The target was the ribonuclease P protein component from a Lentisphaerota bacterium.

Target sequence: MKREDVAGRSSRRLAFPSSRRLLAHALFQRVFAEGREAPGRFLVVWVSRSPDAGRRLGVVATKRTFHDAVDRNRAKRLIRESFRRIQHDFTDEPWELVVLARRRILEVKQPQVQDELSKLCARQGILRGSR

Starting minibinder sequence: MNEDGRELIKEALELLEKMFENGVETVADETDEIRTEAQMFYPREKSDKKLKELLKMAIEIMEEVFALEDNPNNEEAREKLEKYYEILKKVLSQ

All structures and effects described here are model-based predictions, and none has been tested by experiment.

Computationally, the first candidate, carrying M40→Y and F66→W, bound far less favorably than the starting design, which remained the running best. Binder M40, on helix 2, had rested against target F32 and W46, and binder F66, on helix 3, against target R21. The candidate could not be placed reliably on the target, so its contacts are unknown, although a rigid tyrosine may have fitted the aromatic patch less well than a flexible methionine.

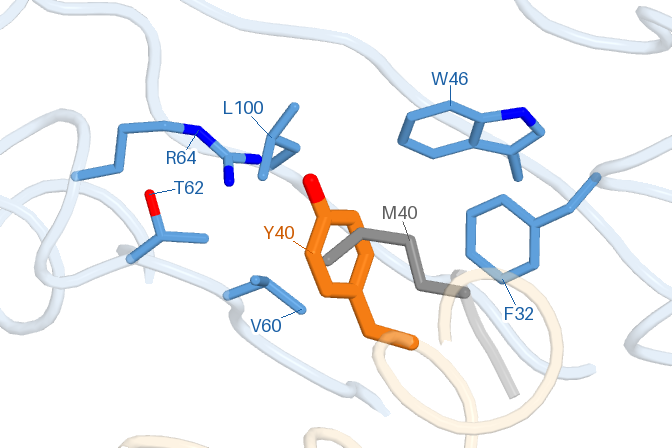
Binder M40→Y near target F32, W46 and L100, with the old side chain in gray, the new one in orange and target residues in blue. The close-ups each come from a single predicted structure, whose polar contacts are dashed; the discussion ignores those that don't recur across predictions.

Relative to the running best, Q39→M, F66→A and D70→A were predicted to strengthen the interaction, and all three were carried forward. On helix 2, M39 still touched target F28 and Q29 but lacked the glutamine's hydrogen bond to target H25. The alanines gave up their contacts with target R21, including the D70 salt bridge. The binder shifted, its E63 leaving target H25 while its D32 gained a salt bridge to R21 and a hydrogen bond to H25. Trimming helix 3 may have allowed this new anchorage on helix 2.

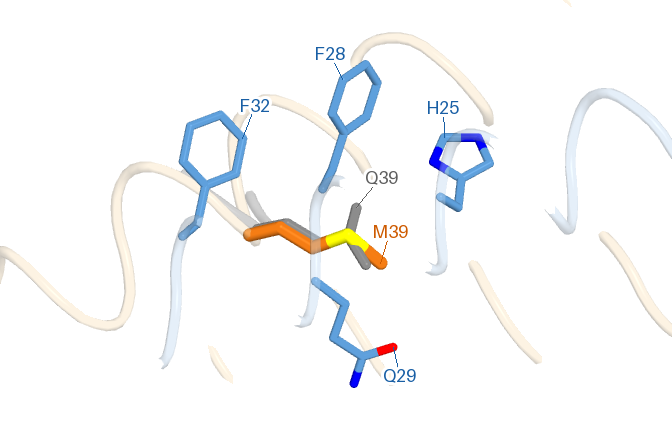
Binder Q39→M beside target H25, F28 and Q29.

Incorporating D32→W and P43→Y, both on helix 2, was expected to reduce affinity sharply, and neither was kept. W32 spread across target R21, A24, H25 and F28 but lost the aspartate's salt bridge and hydrogen bond. Y43 touched target F32 as well as A33, the proline's partner. Binder D29 took over the pairing with R21, and binder R35 hydrogen-bonded to H25, yet these substitutes and the broader aromatic contact apparently did not compensate.

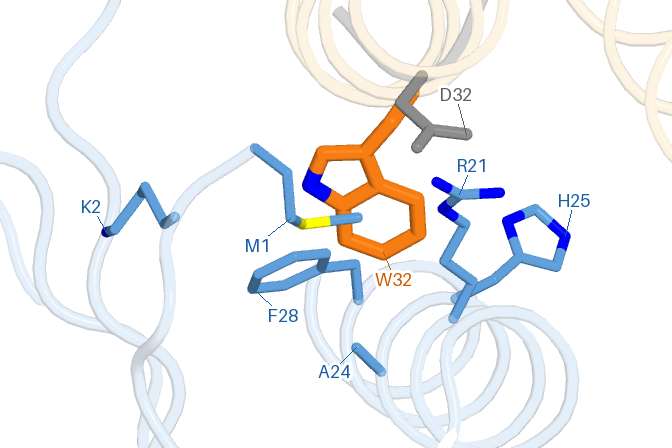
Binder D32→W near target R21, A24, H25 and F28.

For E37→D, M39→N and R44→I, the prediction was much worse binding, and the candidate was dropped without yielding a dependable complex. Binder E37 had touched target T62 and paired with target R64, and M39 had lain against target F28 and Q29. Binder R44 had formed a salt bridge with the target's own E37 and leaned on its W46. The shorter replacements may have fallen short of these partners, and isoleucine could not supply the charge.

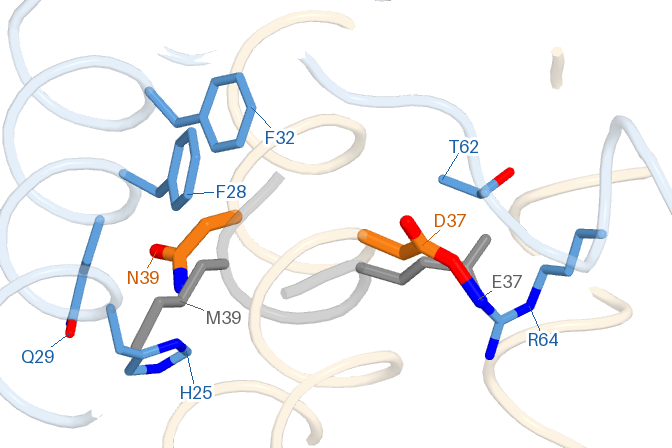
Binder M39→N and E37→D with target F28, Q29, T62 and R64.

In the model, the binder carrying R35→Y and M39→H bound less favorably than the running best and was set aside. Y35, on helix 2, touched target H25 as the arginine had, whereas H39 kept target Q29 but lost F28. Binder A28 gained a backbone hydrogen bond to target R21. Rigid rings may have suited this stretch less well than flexible chains.

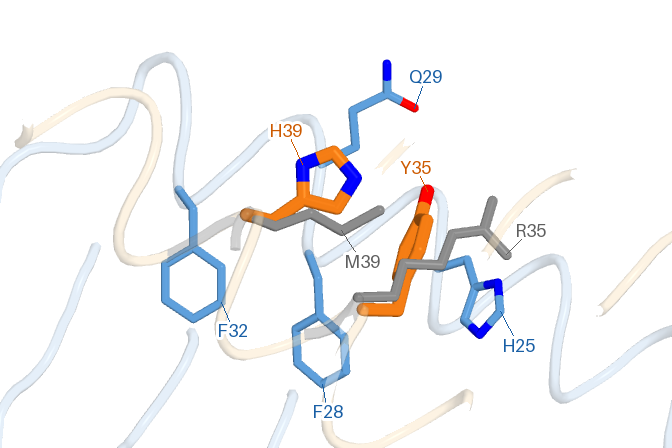
Binder M39→H and R35→Y beside target H25, F28 and Q29.

Compared with the running best, M39→Q and A70→N made the predicted interaction stronger, and both were adopted. The restored glutamine stayed against target Q29 and traded the methionine's contact with target F28 for a hydrogen bond to the backbone of target H25. Position 70 had no lasting contact as either residue. The hydrogen bond was therefore the more plausible source of the gain, although it was not tested separately.

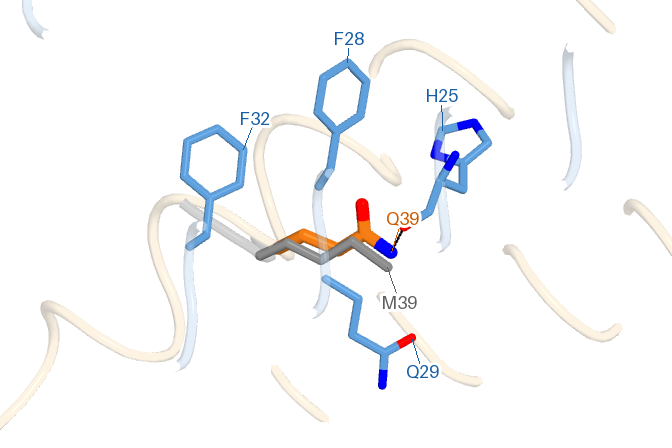
Binder M39→Q beside target H25, F28 and Q29.

Introducing R35→Y and M40→Y was predicted to lower affinity greatly, and the running best stood. Binder R35 had touched target H25, while M40 had nestled among target F32, W46 and L100. As with the earlier tyrosine at position 40, no reliable complex emerged, which suggested that this hydrophobic site had little room for a ring.

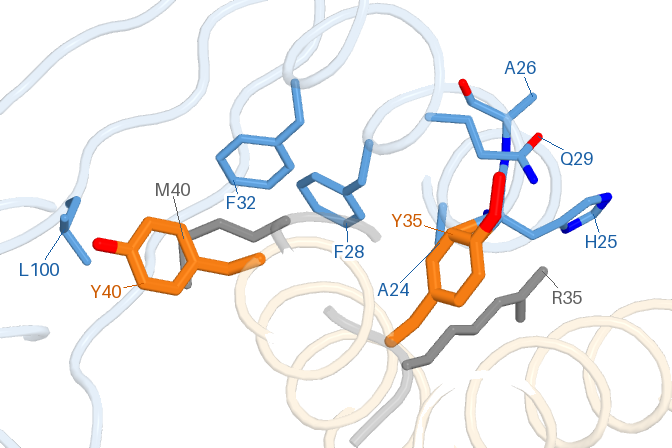
Binder M40→Y and R35→Y with target H25, F28, F32 and L100.

The computed verdict on D4→E and D32→R was weaker binding, so neither was retained. On helix 1, E4 touched target R64 just as D4 had. R32 remained against target R21, but it replaced a salt bridge with neighboring positive charges and lost the hydrogen bond to target H25. Binder Q39 also lost its bond to the H25 backbone, and binder E37 and P43 lost some packing. Charge repulsion was the likeliest explanation.

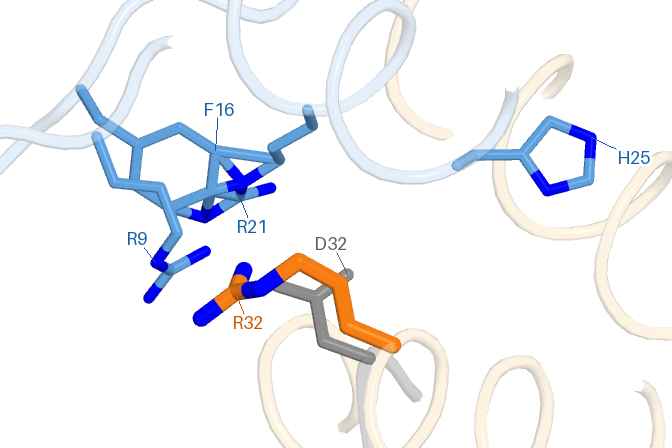
Binder D32→R near target R21 and H25.

Computationally, the candidate with R35→L and N70→A bound more favorably than the running best and replaced it. L35 lay against target H25, as the arginine had, and position 70 still made no sustained contact. Binder E37 lost some packing against target R64. The contacts did not explain the gain, although leucine offered a nonpolar surface to the histidine and removed a positive charge near target R21, and alanine generally favors helices.

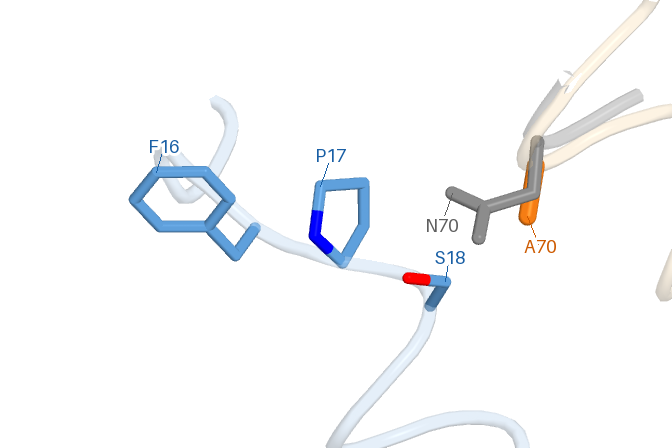
Binder N70→A with target F16, P17 and S18.

Relative to the running best, L35→N and R44→E made the modelled interaction much weaker, and both were discarded. N35 touched target F32 instead of H25. E44 lost the arginine's salt bridge to target E37 and its contact with W46, and only grazed target R102. The binder moved, and the salt bridges from its D32 to target R21 and its E11 to target R64 broke, although its D4 now paired with R64. Placing an acid opposite the target's glutamate may have driven the displacement.

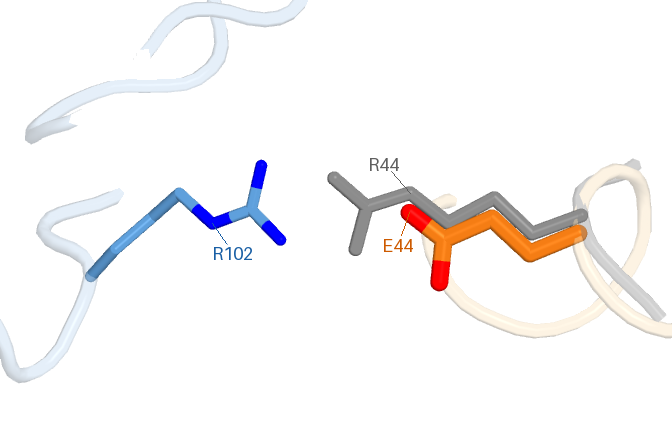
Binder R44→E near target R102, with the old binder superimposed on the new pose.

Incorporating E7→R and T36→V was expected to cut affinity severely, and the candidate was not pursued. Binder E7, on helix 1, had formed a salt bridge with target R64, which R7 scarcely reached. On helix 2, V36 kept the threonine's contacts with target F28 and V60 and added F32. The charge reversal thus seemed the likelier cause, and the valine's own effect remained unresolved.

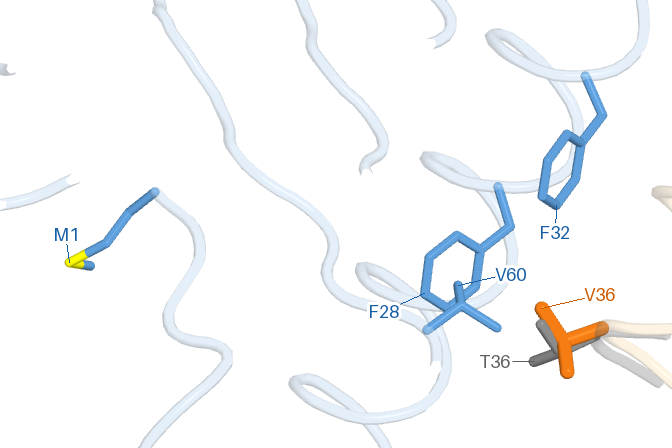
Binder T36→V with target F28, F32 and V60.

For D32→Q and E69→Q, the forecast was much worse binding, and the running best was unchanged. Binder D32 and E69 had approached target R21 from helices 2 and 3, each forming a salt bridge. The candidate had no trustworthy placement, probably because neutral amides could hydrogen-bond but could not balance the arginine's charge.

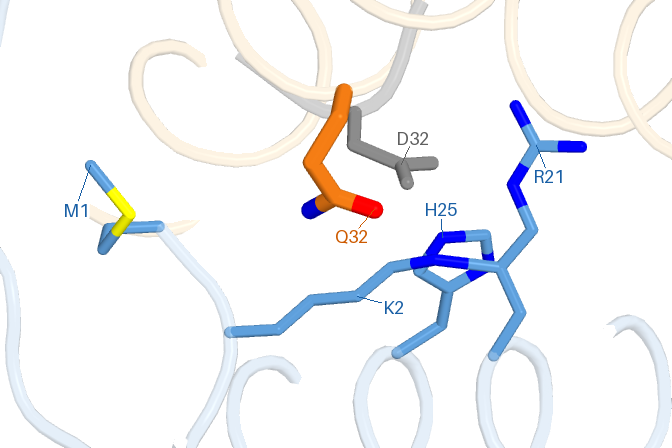
Binder D32→Q near target R21 and H25, with the variant superimposed on the earlier design's pose.

In the model, the binder carrying A28→E, D32→Y and Q39→T bound far less favorably than the running best and was rejected. Binder A28, on helix 2, had only brushed target R21, but D32 had engaged both R21 and H25, and Q39 had bonded to the H25 backbone. No credible complex was obtained, suggesting that a new acid nearby could not offset the changes to these polar anchors.

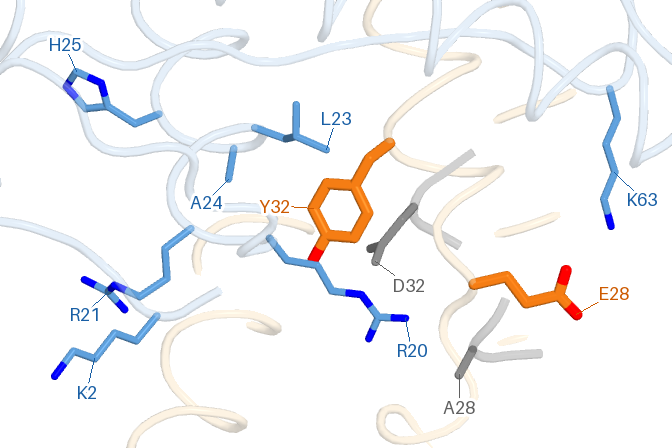
Binder D32→Y and A28→E near target R20, R21 and H25.

Against the running best, E33→M, F41→L and A66→E were predicted to weaken the interaction greatly, and none was kept. Binder E33, on helix 2, had formed a salt bridge with target K63, while F41 and A66 had been marginal neighbors of target R64 and R21, respectively. The candidate's position on the target was uncertain. Losing the charge opposite K63 may have mattered, as may any disturbance of the binder's own fold.

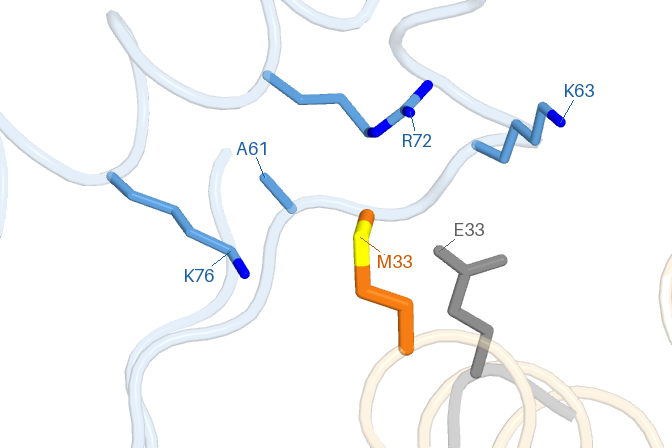
Binder E33→M near target K63, R72 and K76.

Introducing D32→I and E86→D was expected to reduce affinity drastically, and the running best again stood. No reliable binding arrangement was found. Binder E86, on helix 4, had made no persistent contact with the target, so suspicion fell mainly on the isoleucine, which could reproduce neither the salt bridge to target R21 nor the hydrogen bond to target H25.

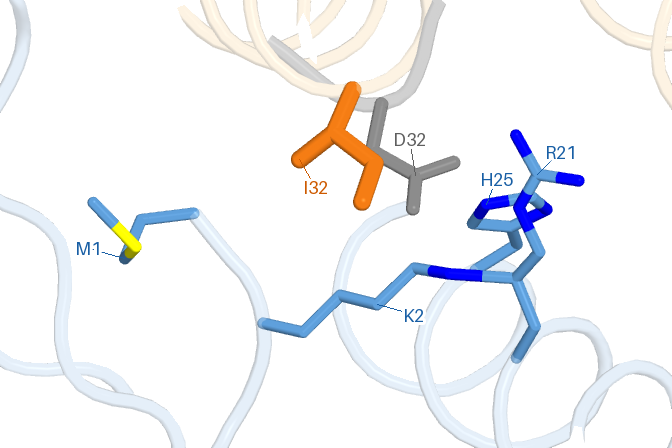
Binder D32→I near target R21 and H25, with the variant superimposed on the earlier design's pose.

The computed verdict on Q39→T, P43→A and A66→V was poorer binding, and they were not adopted. T39 touched target Q29 and F32 but lost the bond to the backbone of target H25. A43 kept target F32 but lost A33, and V66 pressed more closely on target R21. The binder shifted so that its E63 hydrogen-bonded to H25 while its D32 no longer did. This partial return to the starting arrangement hinted that bulk at position 66 opposed the hold of D32.

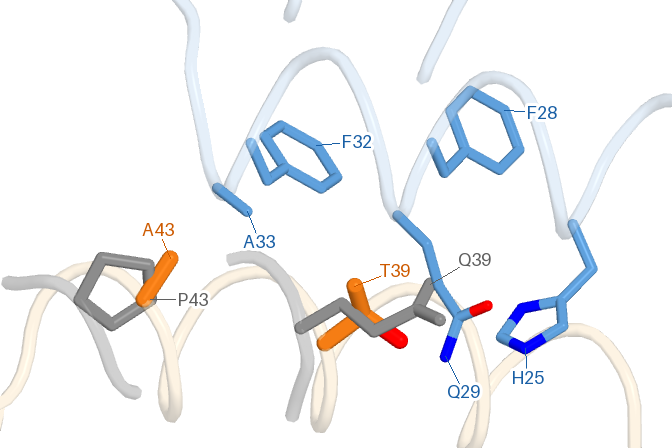
Binder Q39→T and P43→A with target H25, Q29, F32 and A33.

Computationally, the candidate with D32→E and E37→K bound far less favorably than the running best and was abandoned, having no well-defined position on the target. E32 preserved the charge that had paired with target R21 but lengthened the side chain. K37 put a positive charge where binder E37 had paired with target R64. Repulsion there could have sufficed, leaving open whether glutamate alone would be tolerated at position 32.

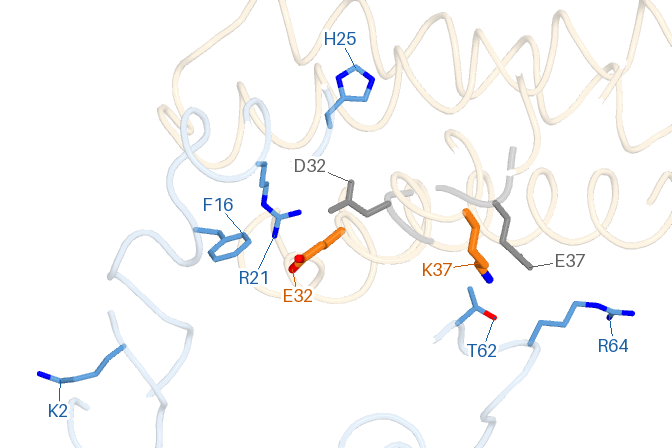
Binder D32→E and E37→K with target R21, H25, T62 and R64.

Relative to the running best, E7→Y and L8→F on helix 1 made the predicted interaction much weaker, and neither was carried forward. Y7 lay against target R64 without the glutamate's salt bridge, and F8 lost the leucine's faint contact with that arginine. Binder E11 switched from R64 to target K63, while binder D4 paired with R64 and binder E33 with target R72. These rearranged charge pairs apparently could not replace the original ones.

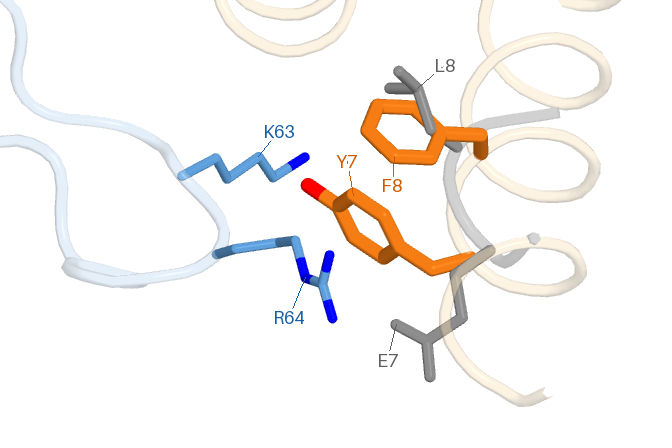
Binder E7→Y and L8→F near target K63 and R64.

The best design overall was the ninth candidate, which differed from the start by R35→L, F66→A and D70→A. It was predicted to bind far better than the starting design, with a confidently modelled interface.

Final sequence: MNEDGRELIKEALELLEKMFENGVETVADETDEILTEAQMFYPREKSDKKLKELLKMAIEIMEEVAALEANPNNEEAREKLEKYYEILKKVLSQ

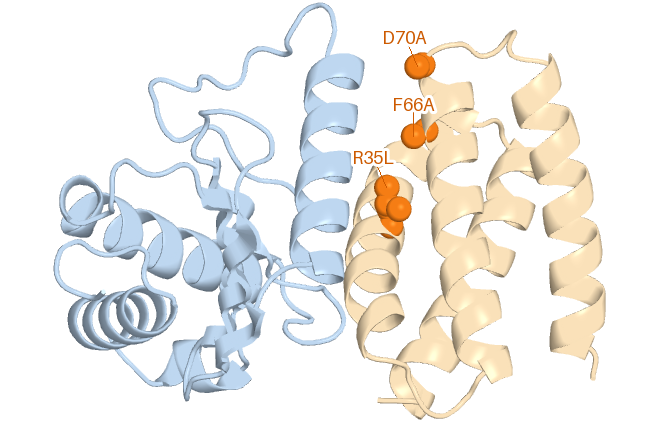
The whole final complex, with the target in pale blue, the binder in pale orange and the side chains that differ from the start as orange spheres.

Because every candidate combined mutations, the preferences at individual positions were inferences. The predictions favored acidic binder residues facing the target's basic ones: D32 and E69 at R21, E33 at K63, and E7, E11 and E37 at R64. Binder R44 supplied the opposite charge for target E37. Between these charge pairs, helix 2 covered the target's hydrophobic surface, with compact T36 on F28 and V60, flexible M40 on F32 and W46, and P43 on F32 and A33. Around target H25, the favored binder residues were a nonpolar leucine at 35 and a glutamine at 39 long enough to reach the backbone, while small alanines suited positions 66 and 70. The predictions disfavored candidates that replaced D32, neutralized or reversed the paired charges, shortened residue 39, enlarged residue 66, or put aromatic rings at 35 or 40.